# Mutating a nanobody against a peptidyl-prolyl cis-trans isomerase

Our target is a eukaryotic peptidyl-prolyl cis-trans isomerase: MPKGKQAPAKGAKASTKTTKDNKEEKQKGCTKIKVRHILCEKQSKILEALAKLEEGKPFSQVATEYSEDKANQGGSLGWVIRGQMCGAFQDVAFNAPVGKYTQPFKTPFGYHIVLVEERK

Our starting nanobody, numbered sequentially along its chain, is: ELQLVESGGGLVQAGGSLTVSCAASGRGFSDYTLGWSRQAPGKERELVAGIYRKGRKAYADTVKGRFTISRDNAKNTLYLQMNSLKPEDTAMYYCAASSSKAGFYPEAYWGQGTQVTVSG

The predicted pose of the binder on its target:
């Protein structure tokens, strides 16, 4: 199912892109992340979901209750590679710390909260 | 299950316009989020435009205002109208279909691509 042979990407400096080409010989392949998300068209709904996460509810449970995408799978998108997501979602998800949900952010698809579960 | 075939690529002068199309065969075209991604030589594939099942559209900042995505569910066809083309728009353009609203992931359906070359 998921998986891929990808090196993790840590764009902590954000100065990134191809400007770090003098060190690219160490990279091994595409960066791949295992992610869940909660997607809501309305801001009020994503803020309700955020409140539940702040109460300590498991991410997958909140996604089941609130998400308008992949709700029956706890928000799981499985393993995804860079270039296969919309721009803002990709930028947030591929730079997010593993194991922590993000603050809400907007894409043209609606409002998201993202959890990166693993990174390769 | 869903097969996608792009067409309409070609050589165009800078400032010109071009429409690329993606014909789908198989089941459930109307149930998918659709999109166009592109890959220039030596670069990662990037999402250019997406369109939800209900018609909401998303664009990369680099093409916003110049490109228009549209879908025709009766003809199982996705379109990308590209105006004011620039040499940096030169790339292989791929259409994709995904059940996820967050973008496209490795298990999405992809076409083989159509080449767009902008001379200028």
């Amino acid at each position: 199912m998921p998986k891929g042979k990808q090196a993790p990407a840590k764009g902590a400096k954000a100065s990134t892109k191809t400007t770090k080409d003098n060190k690219e010989e160490k990279q091994k392949g595409c960066t791949k992340i295992k992610v869940r998300h909660i997607l809501c068209e309305k801001q009020s709904k994503i803020l309700e979901a955020l409140a539940k996460l702040e109460e300590g509810k498991p991410f997958s449970q909140v996604a089941t209750e609130y998400s308008e995408d992949k709700a029956n799978q706890g928000g799981s998108l499985g393993w995804v590679i860079r270039g296969q997501m919309c721009g803002a979602f990709q930028d947030v998800a591929f730079n997010a710390p593993v194991g922590k949900y993000t603050q809400p952010f907007k894409t043209p698809f609606g409002y998201h909260i993202v959890l990166v579960e693993e990174r390769k | 299950e869903l097969q996608l075939v792009e067409s309409g690529g070609g050589l165009v002068q800078a400032g010109g316009s071009l429409t690329v199309s993606c014909a789908a065969s198989g089941r459930g075209f109307s149930d998918y989020t659709l999109g166009w991604s592109r890959q220039a030589p030596g670069k990662e594939r990037e999402l250019v435009a997406g369109i939800y099942r209900k018609g909401r559209k998303a664009y990369a900042d680099t093409v916003k205002g110049r490109f228009t995505i549209s879908r025709d569910n009766a003809k199982n066809t996705l379109y990308l109208q590209m105006n004011s083309l620039k040499p940096e728009d030169t790339a292989m353009y791929y259409c994709a279909a995904s059940s996820s609203k967050a973008g496209f992931y490795p298990e999405a359906y992809w076409g083989q691509g159509t080449q767009v070359t902008v001379s200028g």

All structures and binding outcomes here are computed, and none has been measured.

## Arginine in place of Gly103

With arginine in place of the binder's Gly103, the predicted interface is less stable. This CDR3 glycine only grazes target Gln84 and Met85, and the variant cannot be placed reliably on the target. Perhaps the loop needs glycine's small size or flexibility. The starting design remains our baseline, the best so far.

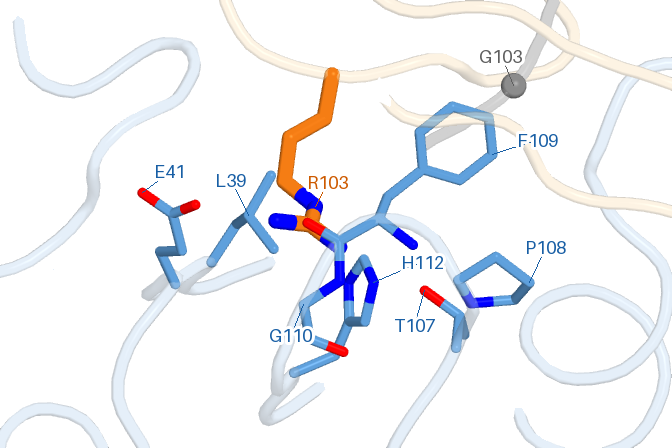
Arginine in place of Gly103, overlaid on the baseline pose near target Leu39, Phe109 and His112, with the old side chain gray, the new one orange and the target's residues blue. These views use one predicted model apiece and draw its polar contacts as dashes; the text goes by what most predictions agree on, which may be fewer bonds.

## Phenylalanine in place of Tyr52, arginine in place of Ser100, alanine in place of Tyr105

Once these three mutations are in, predicted affinity is lower, so we leave them behind. In the baseline, Tyr52 in CDR2 rests against target Phe109, while in CDR3 Ser100 hydrogen-bonds to target Asp69 and Tyr105 leans on target Val80. The variant has no dependable pose, and we cannot divide the blame.

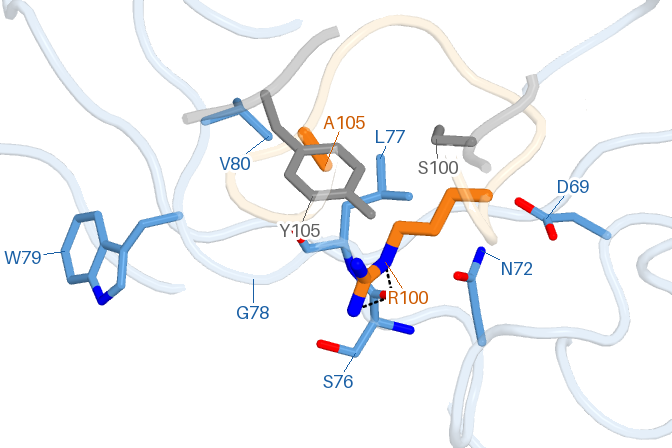
Arginine in place of Ser100 and alanine in place of Tyr105, with target Asp69, Trp79 and Val80.

## Aspartate in place of Ser100

Aspartate in place of Ser100 leaves the binder's modelled hold looser, and the baseline stands. No clear binding arrangement emerges. Serine's partner is target Asp69, so repulsion between two carboxylates may add to the cost of disturbing that hydrogen bond.

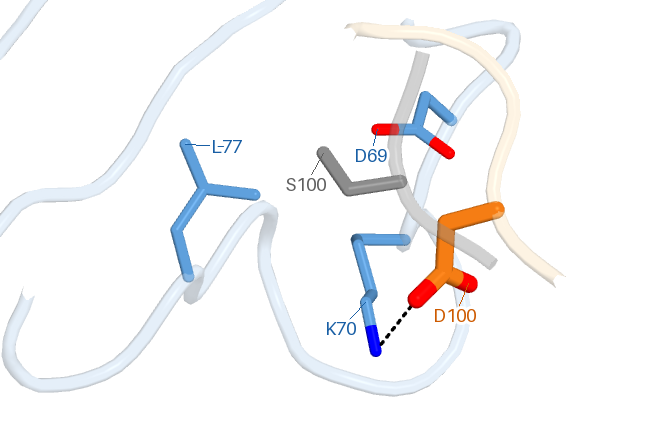
Aspartate in place of Ser100, with target Asp69, Lys70 and Leu77.

## Aspartate in place of Tyr52, arginine in place of Lys101, leucine in place of Phe104

This variant is predicted to be affinity-enhancing, and it becomes the baseline. Asp52 still touches target Phe109. In CDR3, Arg101 keeps lysine's contacts with target Leu39, Glu68 and Asp69, and its broad, positive guanidinium group adds a salt bridge to Glu68. Where Phe104 lay against target Gln84, Leu104 makes a backbone-to-backbone hydrogen bond.

The pose also shifts, pairing binder Lys54 with target Glu41 and bringing binder Tyr105 against target Met85. Any of the three mutations could contribute.

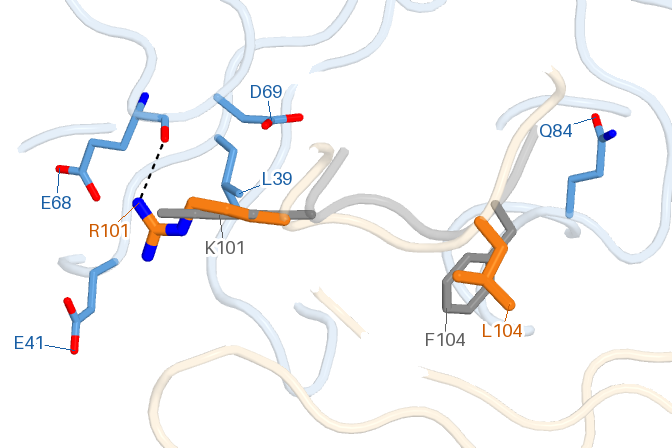
Arginine in place of Lys101 and leucine in place of Phe104, with target Leu39, Glu68, Asp69 and Gln84.

## Tyrosine in place of Arg56

With tyrosine in place of Arg56, predicted binding suffers. This CDR2 arginine forms a salt bridge with target Glu41, which a neutral ring cannot reproduce. That is a likely cause, although the variant's pose is uncertain. We keep arginine.

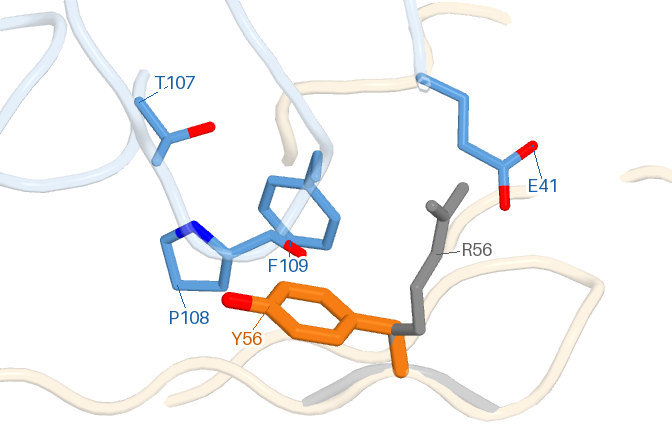
Tyrosine in place of Arg56, overlaid on the baseline pose, with target Glu41, Pro108 and Phe109.

## Lysine in place of Ser100

After lysine replaces Ser100, the modelled interface is far less stable, with no trustworthy pose. You might expect a positive charge to suit target Asp69, yet both charges have now lost to serine. This suggests that a small, neutral hydrogen-bonding group fits best, and serine stays.

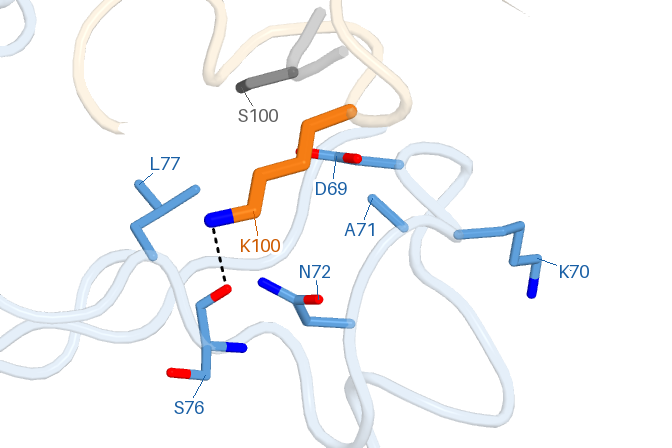
Lysine in place of Ser100, with target Asp69, Lys70 and Asn72.

## Tyrosine in place of Asp52, aspartate in place of Ser99, glycine in place of Ala102

With these mutations in the sequence, expected affinity is lower, and we discard them. Position 52 borders target Phe109. In CDR3, Ser99 hydrogen-bonds to target Lys70, and Ala102 sits lightly among target residues including His37, Met85 and His112. Aspartate could in principle pair with Lys70, while glycine could loosen the loop, but without a settled pose we cannot check either idea.

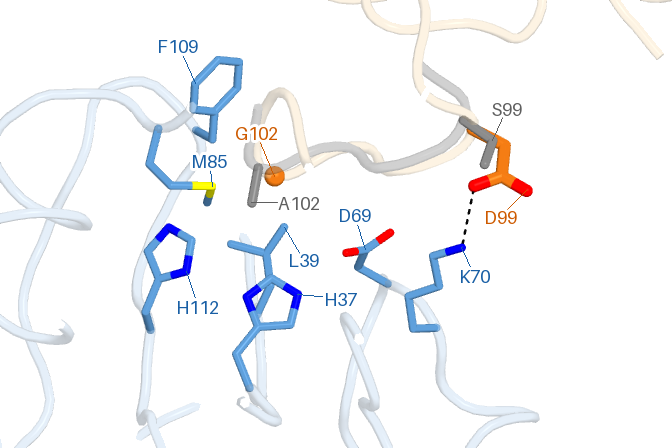
Glycine in place of Ala102 and aspartate in place of Ser99, with target His37, Lys70, Met85 and His112.

## Arginine in place of Lys54, tyrosine in place of Arg56

This pair leaves the predicted hold looser than the baseline's, so neither is kept. Both original CDR2 residues form salt bridges with target Glu41. Now Arg54 finds no lasting partner, and Tyr56 merely brushes target Glu41, Pro108 and Phe109. The loss of charge pairing plausibly explains the decline.

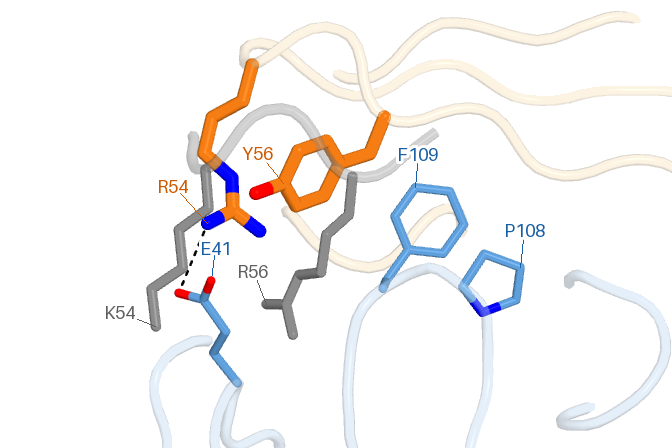
Tyrosine in place of Arg56 and arginine in place of Lys54, with target Glu41, Pro108 and Phe109.

## Phenylalanine in place of Gly50, tyrosine in place of both Arg101 and Pro106

The prediction classes this variant as affinity-reducing, and the baseline stands. Gly50 in CDR2 skims target Phe109, Arg101 engages target Glu68 and Asp69, and Pro106 in CDR3 rests on target Trp79 and Val80. The aromatic rings add bulk and remove a paired charge. Either could hurt, but no reliable pose tells us which.

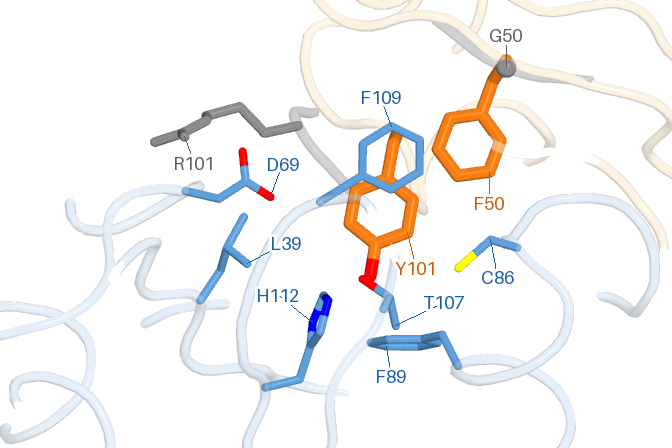
Tyrosine in place of Arg101 and phenylalanine in place of Gly50, overlaid on the baseline pose, with target Leu39, Asp69 and Phe109.

## Arginine in place of Lys54

As for arginine in place of Lys54 alone, predicted binding is essentially unaffected. Either positive side chain forms the salt bridge with target Glu41, and we keep lysine. This points to tyrosine at 56 as the likelier problem in the earlier pair.

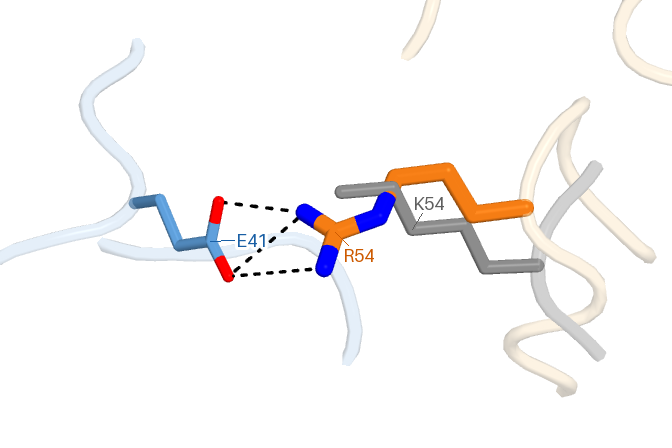
Arginine in place of Lys54, with target Glu41.

## Aspartate in place of Ala58, arginine in place of Pro106

After these two mutations, the interface is predicted to be more stable, and both join the baseline. Asp58 in CDR2 keeps alanine's contacts with target Pro108 and Phe109 and also reaches target Cys86. Arg106 trades proline's packing for hydrogen bonds to the backbone of target Leu77 and Trp79, which proline cannot donate, and touches target Gln84.

Elsewhere, binder Arg56 meets target Pro108, and binder Leu104 settles against target Leu77 and Val80. Binder Ser99 and Tyr105 let go of target Lys70 and Met85, respectively. The gains apparently outweigh the losses, though we cannot credit either mutation alone.

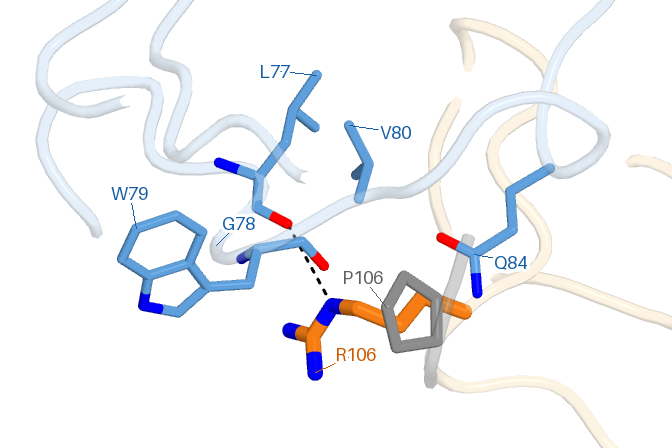
Arginine in place of Pro106, with target Leu77, Trp79, Val80 and Gln84.

## Arginine in place of Lys54, aspartate in place of Gly103, glutamine in place of Arg106

Once these are in, computed affinity is lower, so we drop them. Arg54 preserves the bridge to target Glu41, and Asp103 reaches target Leu77. Of arginine's contacts, Gln106 retains only the bond to target Trp79.

Binder Glu107 gains a salt bridge with target Lys70, and Tyr105 presses against target Gln84, but Leu104 loses its packing with target Leu77, Val80 and Gln84. That largely hydrophobic contact may be worth more than its replacements.

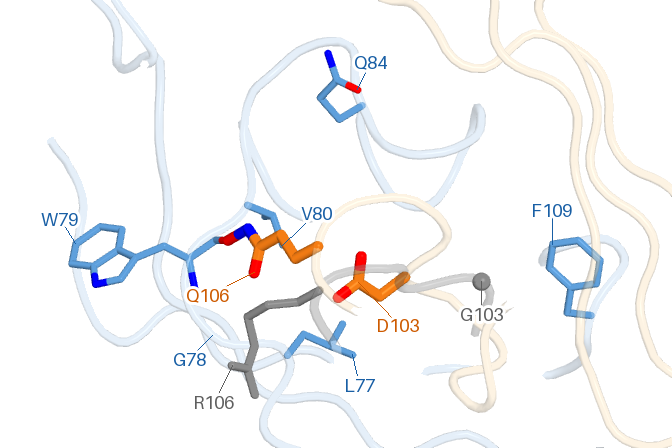
Glutamine in place of Arg106 and aspartate in place of Gly103, with target Leu77, Trp79 and Gln84.

## Arginine in place of Lys54, threonine in place of Lys57

These CDR2 mutations loosen the modelled hold and are not carried forward. The bridge to target Glu41 survives, and position 57 hardly reaches target Pro108 either way. The losses lie elsewhere: framework Leu47's backbone bond to target Gly83, and Arg56's contact with Pro108. Since arginine at 54 was about neutral on an earlier baseline, we might suspect an indirect effect of threonine.

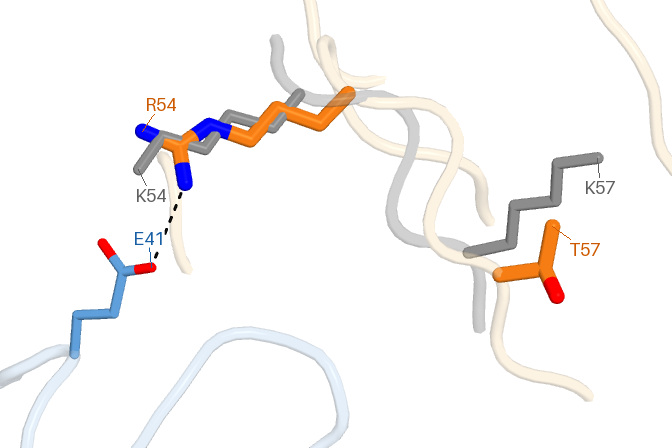
Arginine in place of Lys54 and threonine in place of Lys57, with target Glu41.

## Tyrosine in place of both Arg56 and Lys57, phenylalanine in place of Leu104

We class this variant as affinity-reducing in prediction, and keep the baseline. Tyr56 touches target Phe109 but forfeits the bridge to target Glu41, while Tyr57 stays peripheral. Phe104 engages target Gln84 without leucine's contacts to target Leu77, Val80 and Met85.

The pose shifts, and CDR3 gains contacts with target Leu39, Lys70 and Phe89. However, Asp58 leaves target Cys86 and Phe109, and Arg101 loses its bond to the backbone of target Glu68. No single cause can be isolated.

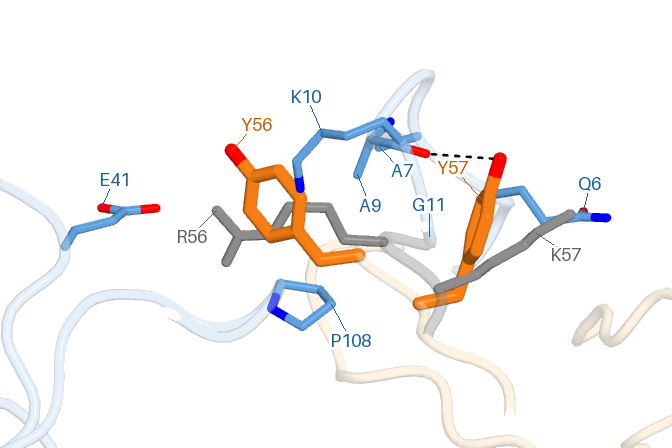
Tyrosine in place of Arg56 and Lys57, with the old binder overlaid on the new pose and target residues including Lys10, Glu41 and Pro108.

## Valine in place of Asp52, methionine in place of Leu104, aspartate in place of Glu107

Here predicted binding suffers greatly, and the baseline stays. Asp52 borders target Phe109, Leu104 covers the hydrophobic patch around target Leu77, and Glu107 in CDR3 just reaches target Lys70. With no credible pose for the variant, the contacts do not explain so large a drop.

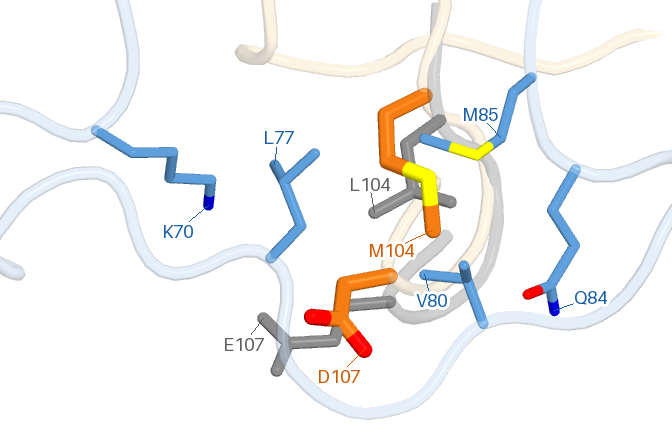
Methionine in place of Leu104 and aspartate in place of Glu107, with target Lys70, Leu77, Val80 and Met85.

## Glutamine in place of Tyr105

With glutamine in place of Tyr105, the computed interface is less stable, so tyrosine stays. Tyrosine shares a backbone hydrogen bond with target Gln84, whereas glutamine lies against target Leu77 and Val80. Binder Leu104 loses its packing with all three, although Ser99 regains target Lys70. Perhaps polar glutamine displaces a neighbor better suited to that greasy surface.

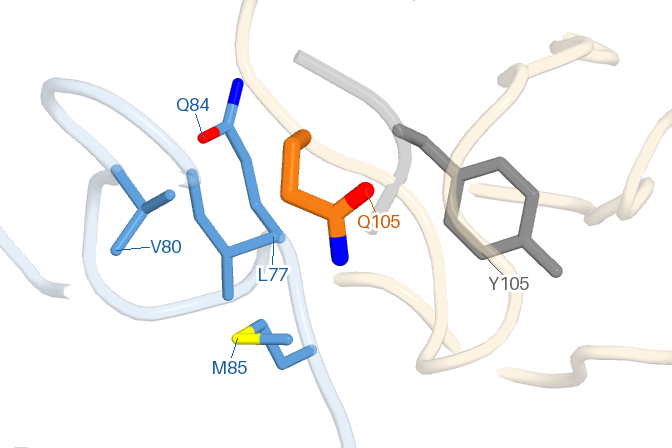
Glutamine in place of Tyr105, with target Leu77, Val80, Gln84 and Met85.

## Valine in place of Leu104

Once valine is in place of Leu104, predicted affinity is far higher, and we adopt it. Valine keeps target Leu77 and Met85, gives up packing with target Val80 and Gln84, and reaches target Phe89. Binder Arg106 picks up Val80. This mutation comes alone, so it earns the credit, probably because its compact, branched side chain fits the hydrophobic patch more snugly.

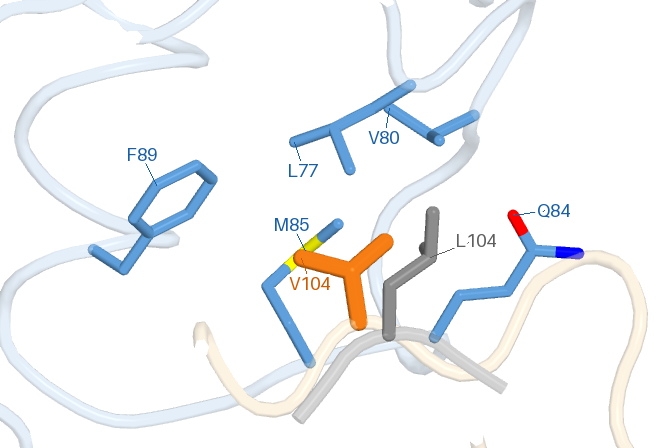
Valine in place of Leu104, with target Leu77, Val80, Met85 and Phe89.

## What this target wants from a binder

The best design overall, predicted to bind far better than the start, is: ELQLVESGGGLVQAGGSLTVSCAASGRGFSDYTLGWSRQAPGKERELVAGIDRKGRKDYADTVKGRFTISRDNAKNTLYLQMNSLKPEDTAMYYCAASSSRAGVYREAYWGQGTQVTVSG

It carries forward Asp52, Asp58, Arg101, Val104 and Arg106, and its interface is modelled with confidence.

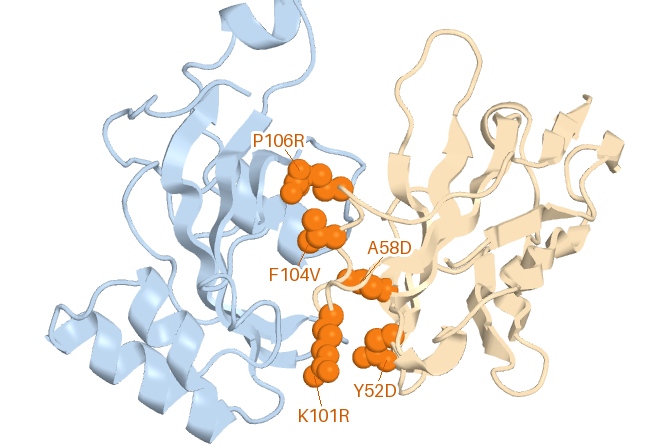
The whole final complex, with the target pale blue, the binder pale orange and the side chains that differ from the start as orange spheres.

In CDR3, the predictions most clearly favor a compact hydrophobic residue at 104, with valine against target Leu77, Met85 and Phe89. They also favor small, neutral Ser100 bonding to target Asp69, and Tyr105 with its backbone bond to target Gln84. Arg101 beside target Glu68 and Asp69, and Arg106 along target Gly78 and Val80, are supported as parts of combinations.

In CDR2, they favor positive charges facing target Glu41: lysine or arginine at 54, and arginine at 56. Short aspartates at 52 and 58, also adopted in combinations, rest against target Phe109. Framework Leu47 extends the interface to target Gly83, Met85 and Cys86.

The predictions argue against charge at 100, arginine at 103, tyrosine at 56, and mutations that pull residue 104 off its hydrophobic patch.